Side-chain swaps in a minibinder against a DUF4188 domain-containing protein

The target was a bacterial DUF4188 domain-containing protein.

Target sequence: MIHKERLTATLEGDFVVFLIGMRINKPWLIHKWFPVAQAMPRMLKELGQQPDLGLLHAEMWFSRTIILVQYWRSMEQLLAYAKNKDAVHLPAWRAFNKAIGTDGSVGIWHETYRASAGNYENVYVNMPPFGLGKAGLLQPATGGRQSASGRLNGGRGGPD

Starting binder sequence: MTLAEVLAALASGDDENEVGRIIEIVFDFLENDPDISDEEREEAMEVFARLMEIYAEIKRRKRR

Structure prediction before any mutation:
Amino acid sequence: MIHKERLTATLEGDFVVFLIGMRINKPWLIHKWFPVAQAMPRMLKELGQQPDLGLLHAEMWFSRTIILVQYWRSMEQLLAYAKNKDAVHLPAWRAFNKAIGTDGSVGIWHETYRASAGNYENVYVNMPPFGLGKAGLLQPATGGRQSASGRLNGGRGGPD
Amino acid sequence: MTLAEVLAALASGDDENEVGRIIEIVFDFLENDPDISDEEREEAMEVFARLMEIYAEIKRRKRR
């Protein structure tokens, strides 16, 4: 369902945004990348069924670059999951590590950001609930939340 | 898994949209990668053709 309003999202407390991706450098070598791409939706479903592990929401795009944008409750929960992949025995982690190989058929990357009140802002127009709007609370981007400065200032308006 | 095993699994399935996305990725490489070698082009073209056959076969099975 698309909201035709101009909306913004917040999430109570500190949280973590984790970006991880795989670039398919040699796409015809399907066996080098496809098992990881096929396993990632299963991993997200399993994490969604275990909210105590800390994943709040994720978005996934499947193209030449496979990108997964994740919202985590805390850095500790993210790091615990990453370190404990063998103990959890998730097929996606095994396939991901195997895809790192030395032949250049896939590239991998990740970026991790801590977020806290006053240090992020966002806007959604003509969007369904999306991204932080799925992980947190959506509300109208009006009044003190009309400008990026205001949203960065707790929704109280700010210099232009 | 080998390439042959992955292709066989795709051929035995019923998800033509998944196969179509793979086709698009391989096609984009063939059209837009400036550093493709002749050998890489030939390999990618062969896999592309096989994927097109798989896509068509899945579609035929579902048209019943």

Every structure and outcome described here was predicted by a model, and none was measured in an experiment.

(1) Phe29Ile, Glu40Leu and Glu43Arg were introduced together into the starting binder, the initial running best. Of the two designs, the running best was by far the better predicted binder. Binder Phe29 had rested against the target's Pro27 and Trp28, while both glutamates touched Trp28 and Glu43 also hydrogen-bonded to it. The variant could not be placed reliably on the target. Disturbing the surroundings of this tryptophan was a plausible cause, although no single swap could be blamed.

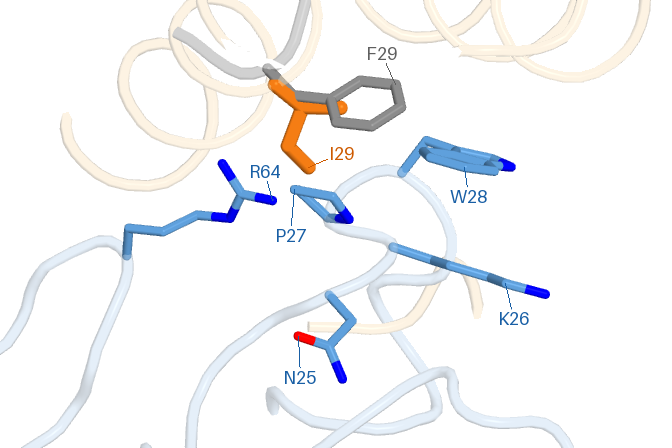
Phe29Ile near target Pro27, Trp28 and Arg64, with the variant overlaid on the earlier pose, the old side chain gray, the new one orange and target residues blue. In every panel, a dashed line is a polar contact in that particular model; a bond that most other predictions lack is treated as absent in the text.

(2) When Glu18Gly was introduced, predicted binding was essentially unchanged. The glutamate, in the binder's second helix, had lain against target Phe34. Glycine lost that contact, while binder Arg21 gained a hydrogen bond to the backbone of target Phe62. Either the changes offset each other or the charged side chain had contributed little beside an aromatic ring. The swap was not kept.

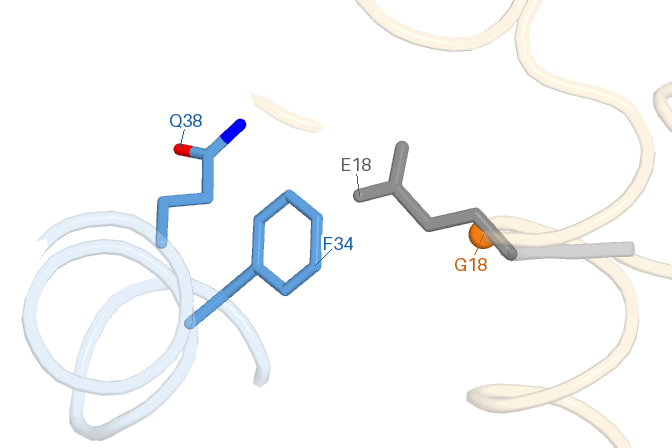
Glu18Gly beside target Phe34 and Gln38.

(3) Ala44Ser, in the third helix, seemed not to matter for predicted binding. The alanine had sat against target Trp28, which the serine only grazed. A small polar side chain was apparently tolerated here but offered no advantage, and alanine stayed.

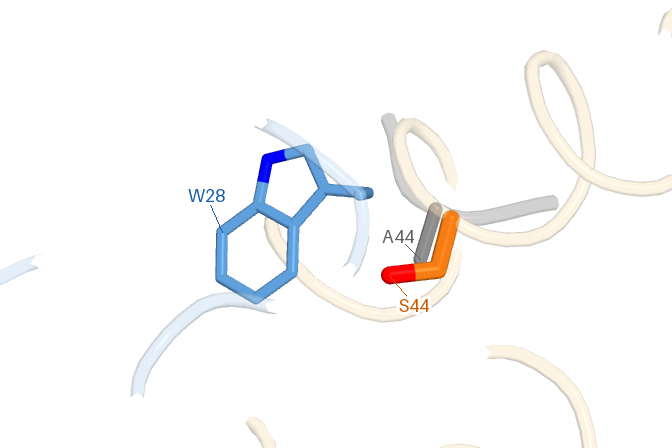
Ala44Ser beside target Trp28.

(4) With Leu7Tyr, affinity was predicted to decrease. The leucine, in the first helix, had made only marginal contact with target Ile30, yet the variant had no dependable bound position. The larger, more polar ring may have fitted poorly among the binder's helices, but the contacts did not establish this. The swap was dropped.

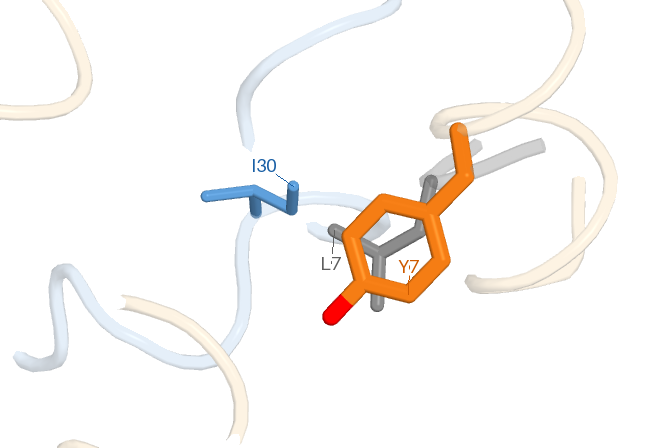
Leu7Tyr near target Ile30.

(5) Between the running best and the Glu43Asp variant, neither was clearly the better predicted binder. The shorter aspartate still touched target Trp28 but no longer hydrogen-bonded to it. That bond therefore appeared dispensable, at least while an acidic side chain remained against the ring. Glutamate was retained.

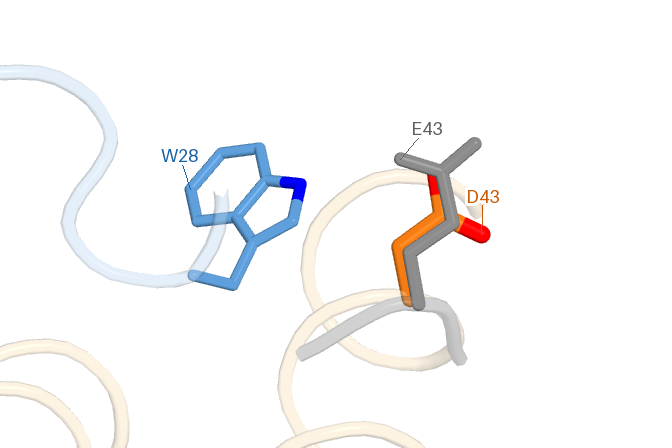
Glu43Asp beside target Trp28.

(6) When Phe29Met, Glu43Tyr and Ala44Met were combined, predicted binding was greatly weakened. All three original residues had touched target Trp28, and Phe29 had also covered target Pro27. No reliable complex emerged. Added bulk at binder positions 43 and 44 may have crowded the tryptophan, or the ring at 29 may have been missed, but the effects could not be separated.

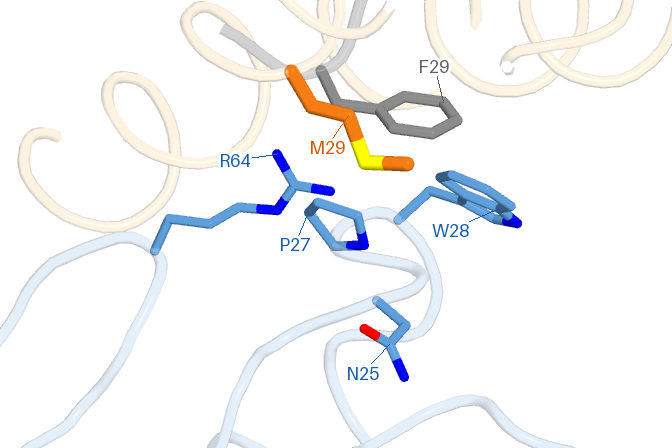
Phe29Met near target Asn25, Pro27, Trp28 and Arg64.

(7) The combination of Arg21Ala, Phe29Ser and Glu40Lys seemed to hurt predicted binding severely. Binder Arg21 had lain against target Phe62, and Phe29 and Glu40 against the target loop carrying Trp28. The variant's placement was uncertain. Two large side chains had been shortened and a charge reversed, and any of these changes could have been responsible.

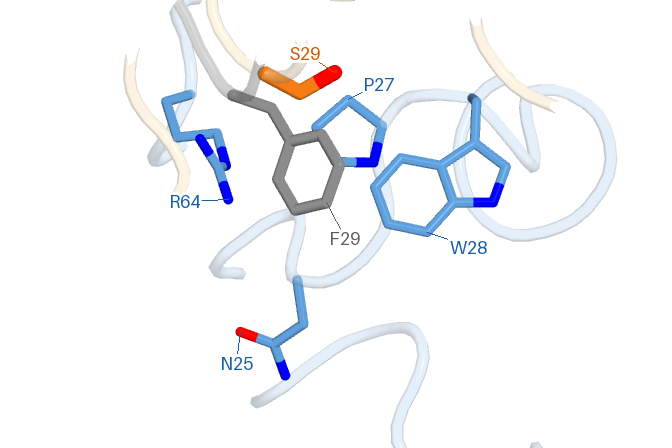
Phe29Ser near target Asn25, Pro27, Trp28 and Arg64.

(8) With Val6Ala, Ile25Val and Glu43Phe, affinity was expected to fall sharply. Binder Val6 had touched target Ile30 and His31, and Ile25 had occupied a central position among target Ile24, Pro27, Trp33, Phe62 and Ser63. The variant lacked a trustworthy bound arrangement. Trimming the central isoleucine could have left a gap, but the other swaps, including the aromatic ring introduced beside target Trp28, were not excluded as causes.

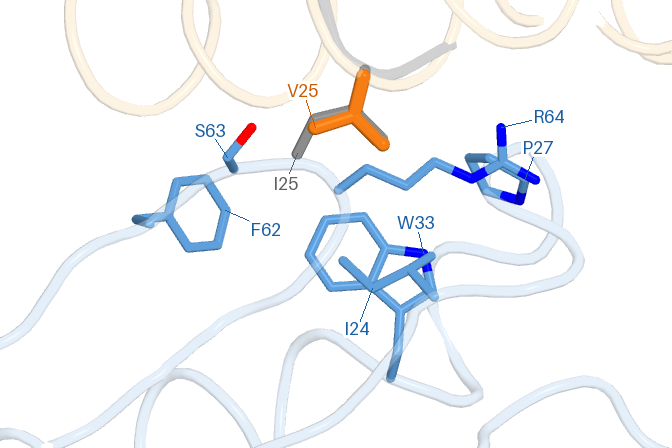
Ile25Val among target Ile24, Pro27, Trp33, Phe62, Ser63 and Arg64.

(9) Compared with a variant carrying Leu3Glu, Phe29Asn and Val47Tyr, the running best was much the stronger predicted binder. Binder Leu3 had met target Ile30 and His31, while Phe29 and Val47 both touched target Trp28. The model could not settle on a position for the variant. Putting charged or more polar groups at these nonpolar contacts probably spoiled the fit, though their separate costs were unknown.

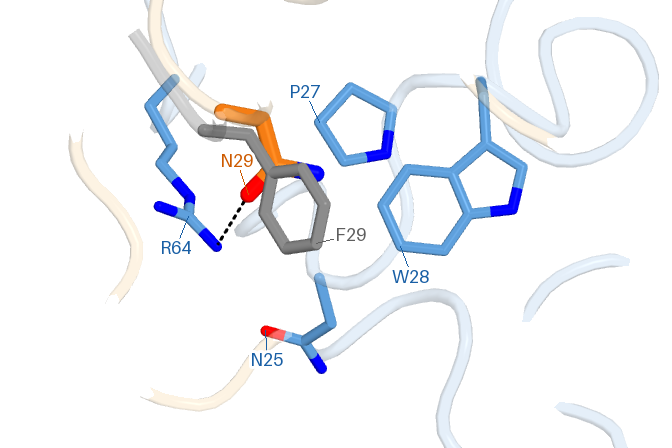
Phe29Asn near target Asn25, Pro27, Trp28 and Arg64.

(10) When Phe48Lys was introduced, predicted binding improved greatly. Neither side chain at this third-helix position made lasting contact with the target, so the contacts did not explain the gain. Exchanging a hydrophobic ring for a flexible, charged chain may have altered how the binder's own helices sat together. This variant became the running best.

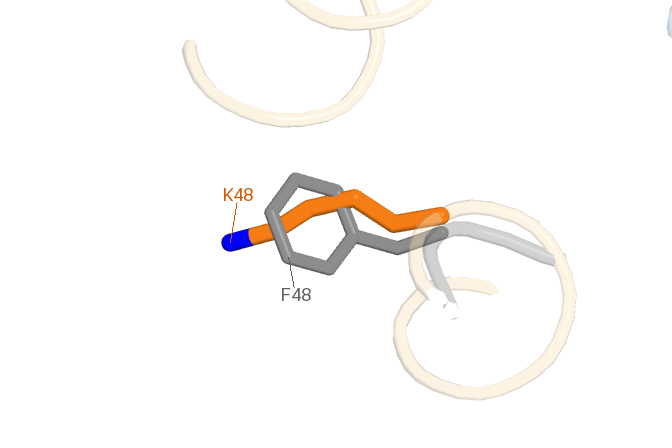
Phe48Lys, with no target residue close enough to be drawn.

(11) Lys62Leu, near the binder's C-terminus, seemed to do considerable harm to predicted binding. Both the lysine and the leucine stayed clear of the target. The swap removed a positive charge and added hydrophobic surface, but nothing at the interface accounted for the result. Lysine was kept.

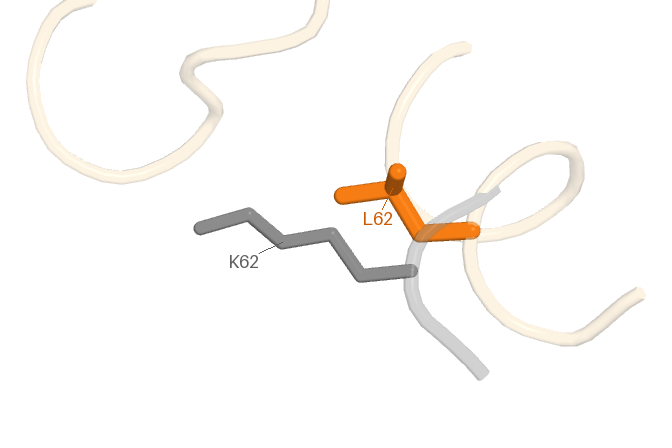
Lys62Leu in the binder, with no target residue close enough to be drawn.

(12) With Gly13Met, affinity was predicted to decline. This position, at the end of the first helix, had no consistent contact with the target before or after the swap. The contacts thus offered no explanation, and the running best stood.

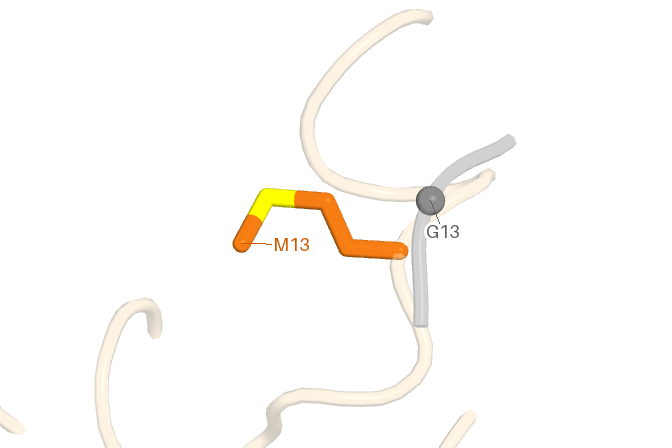
Gly13Met, with no target residue close enough to be drawn.

(13) Of the running best and a variant with Leu10Met, Val26Ala and Glu43Lys, the former was the better predicted binder by a wide margin. Binder Leu10 had contacted target Phe34, Val26 had contacted target Pro27, and Glu43 had hydrogen-bonded to target Trp28. The variant gave no credible complex. Like every earlier combination that removed the acid at position 43, it fared badly, but that change was never tested alone.

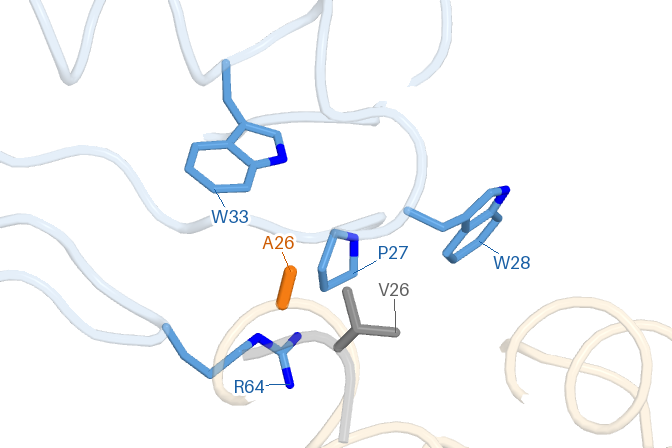
Val26Ala near target Pro27, Trp28, Trp33 and Arg64, with the variant overlaid on the earlier pose.

(14) When Glu40Lys was introduced by itself, predicted binding was greatly weakened. The glutamate had lain against target Trp28, and with lysine the binder's position became unreliable. The target's Lys26 was nearby, so an acid probably suited this spot, whereas a positive charge would be repelled. This swap may have contributed to the loss in variant 7, although that variant had a different parent.

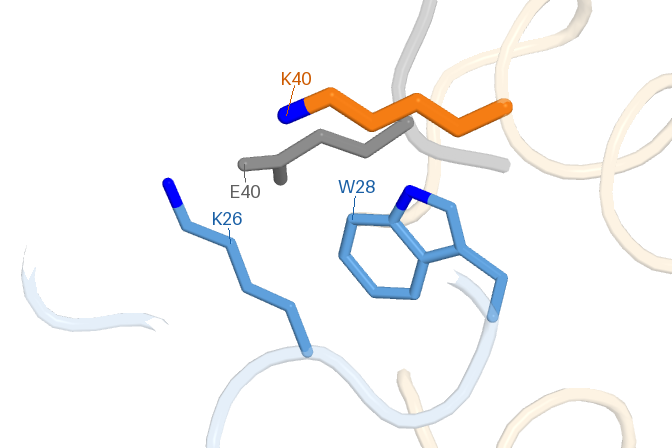
Glu40Lys near target Lys26 and Trp28.

(15) Met1Tyr seemed to hurt predicted binding badly. The N-terminal methionine had only brushed target His31, whereas tyrosine settled against target Pro35. Elsewhere, binder Ile25 lost contact with target Ile24 and Arg64, and a salt bridge between binder Asp28 and target Arg64 disappeared. The new peripheral contact may have come with a shift that loosened the centre of the interface. The swap was rejected.

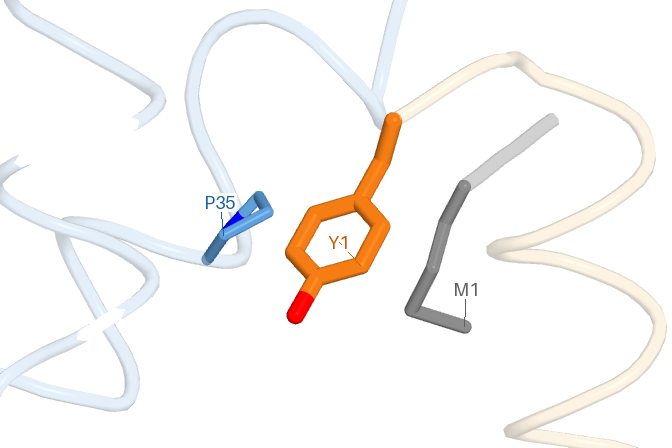
Met1Tyr beside target Pro35.

(16) With Val6Ala, Gly13Met and Glu18Leu together, affinity was predicted to increase. Binder Ala6 preserved the contacts with target Ile30 and His31, Met13 lightly touched target Phe34 and Gln38, and Leu18 reached target Phe62 as well as Phe34. Target Ile30 gained binder Leu10 as a neighbour and lost Leu3. A leucine spanning two aromatic rings was a plausible source of the gain, particularly as Gly13Met alone had been unfavorable, but no variant isolated it. All three swaps entered the running best.

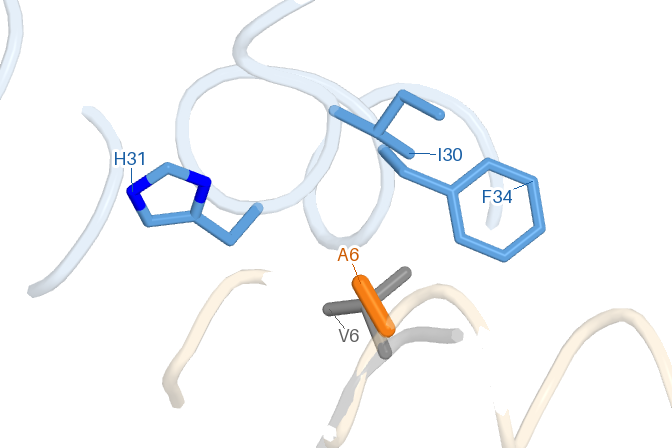
Val6Ala beside target Ile30, His31 and Phe34.

(17) Set against a variant with Met1Phe, Ile25Val and Phe29Glu, the running best was the better predicted binder. Binder Phe1 matched the methionine's contacts with target His31 and Pro35. Val25, however, kept only target Ser63, losing Ile24, Pro27, Phe62 and Arg64, and Glu29 kept target Arg64 but lost Pro27 and Trp28. Binder Val26 and Phe27 picked up some of these partners, while Leu18 left target Phe62, Ile22 left target Ile30 and the Asp28 salt bridge broke. Thinner nonpolar coverage of the central site was the likely cause, though the swaps were not separated.

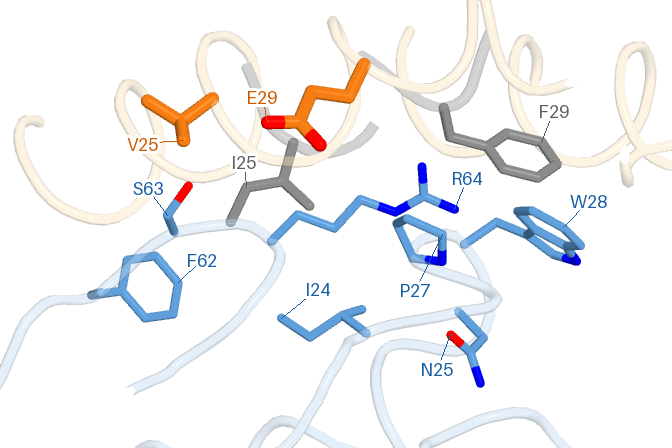
Ile25Val and Phe29Glu near target Ile24, Pro27, Trp28, Phe62, Ser63 and Arg64.

(18) When Val47Trp was introduced, predicted binding was much weaker. The new tryptophan touched target Trp28, as the valine had. Binder Asp33 gained a salt bridge to target Arg23, but binder Ile22 lost its contact with target Ile30. The large ring may have displaced the binder, a reading consistent with the poor result of the combination containing Val47Tyr. Valine was retained.

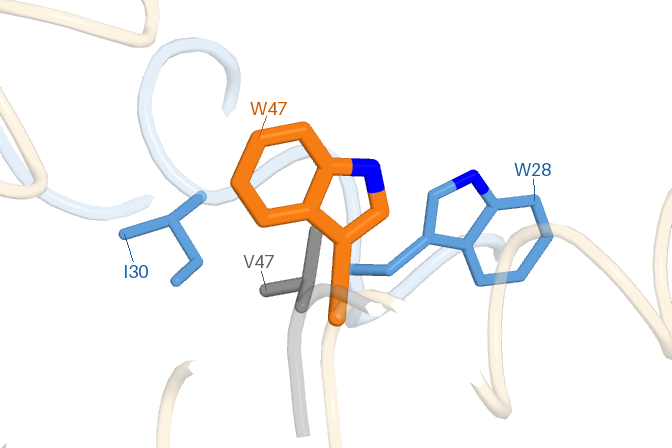
Val47Trp beside target Trp28 and Ile30.

(19) Leu10Phe, Val26Ile and Asp28Arg together seemed very damaging to predicted binding. Binder Phe10 kept the contacts with target Ile30 and Phe34, and Ile26 touched target Trp28 in addition to Pro27. Binder Arg28 made no lasting target contact, so the salt bridge to target Arg64 was lost. Binder Glu40 gained a bridge to target Lys26, but Ala6 parted from target Ile30 and Ile25 from target Ile24. Charge repulsion near Arg64 and crowding by the larger side chains were both possible explanations. None of the swaps was kept.

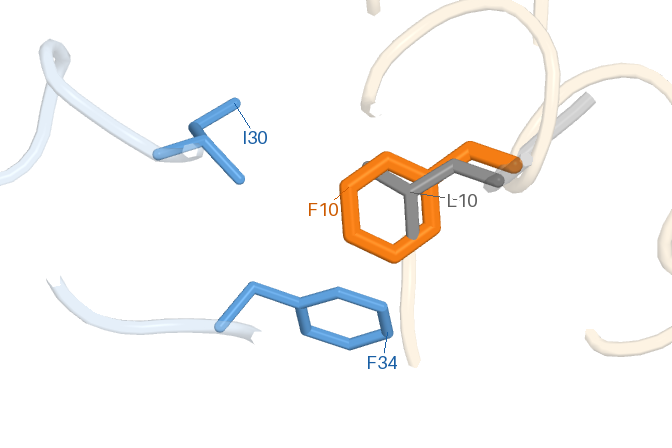
Leu10Phe beside target Ile30 and Phe34.

The best design overall was variant 16, which carried Val6Ala, Gly13Met, Glu18Leu and Phe48Lys. It was predicted to bind far better than the starting design, and its interface was modelled with confidence.

Final binder sequence: MTLAEALAALASMDDENLVGRIIEIVFDFLENDPDISDEEREEAMEVKARLMEIYAEIKRRKRR

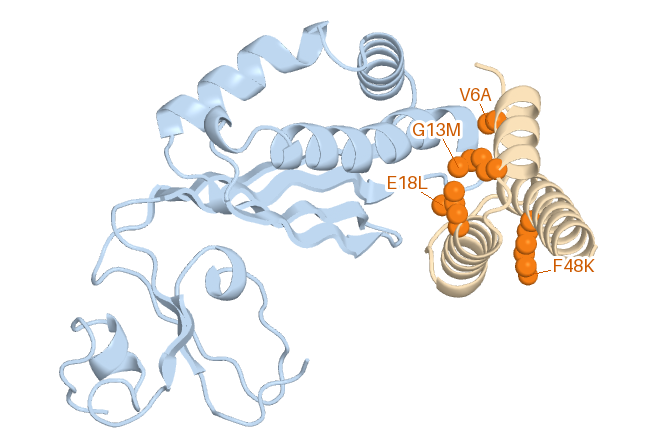
The final complex, with the target pale blue, the binder pale orange and the side chains that differ from the start shown as orange spheres.

For this target, the predictions favored a closely fitted nonpolar surface bordered by acids. At its centre, binder Ile25 met target Ile24, Pro27, Phe62, Ser63 and Arg64, and binder Val26 and Phe29 covered target Pro27. Every variant that altered one of these binder positions fared worse, though always with other swaps present. Target Trp28 was best served by binder Phe29, a small residue at 44, a compact valine at 47 and acids at 40 and 43, with either glutamate or aspartate acceptable at 43.

The target helix bearing Ile30, His31, Trp33, Phe34 and Pro35 was matched by methionine and aliphatic side chains at binder positions 1, 3, 6, 10, 18, 22 and 51. Binder Leu18 and Arg21 engaged target Phe62, while binder Asp28 and Asp33 paired with target Arg64. Away from the interface, lysine was favored over phenylalanine at binder position 48 and over leucine at 62, for reasons the contacts did not reveal.

The predictions argued against a positive charge at binder position 40, tyrosine at 1 or 7, and tryptophan at 47. Less directly, they also discouraged shortening binder Ile25, replacing Phe29, or removing the acids at 28 and 43.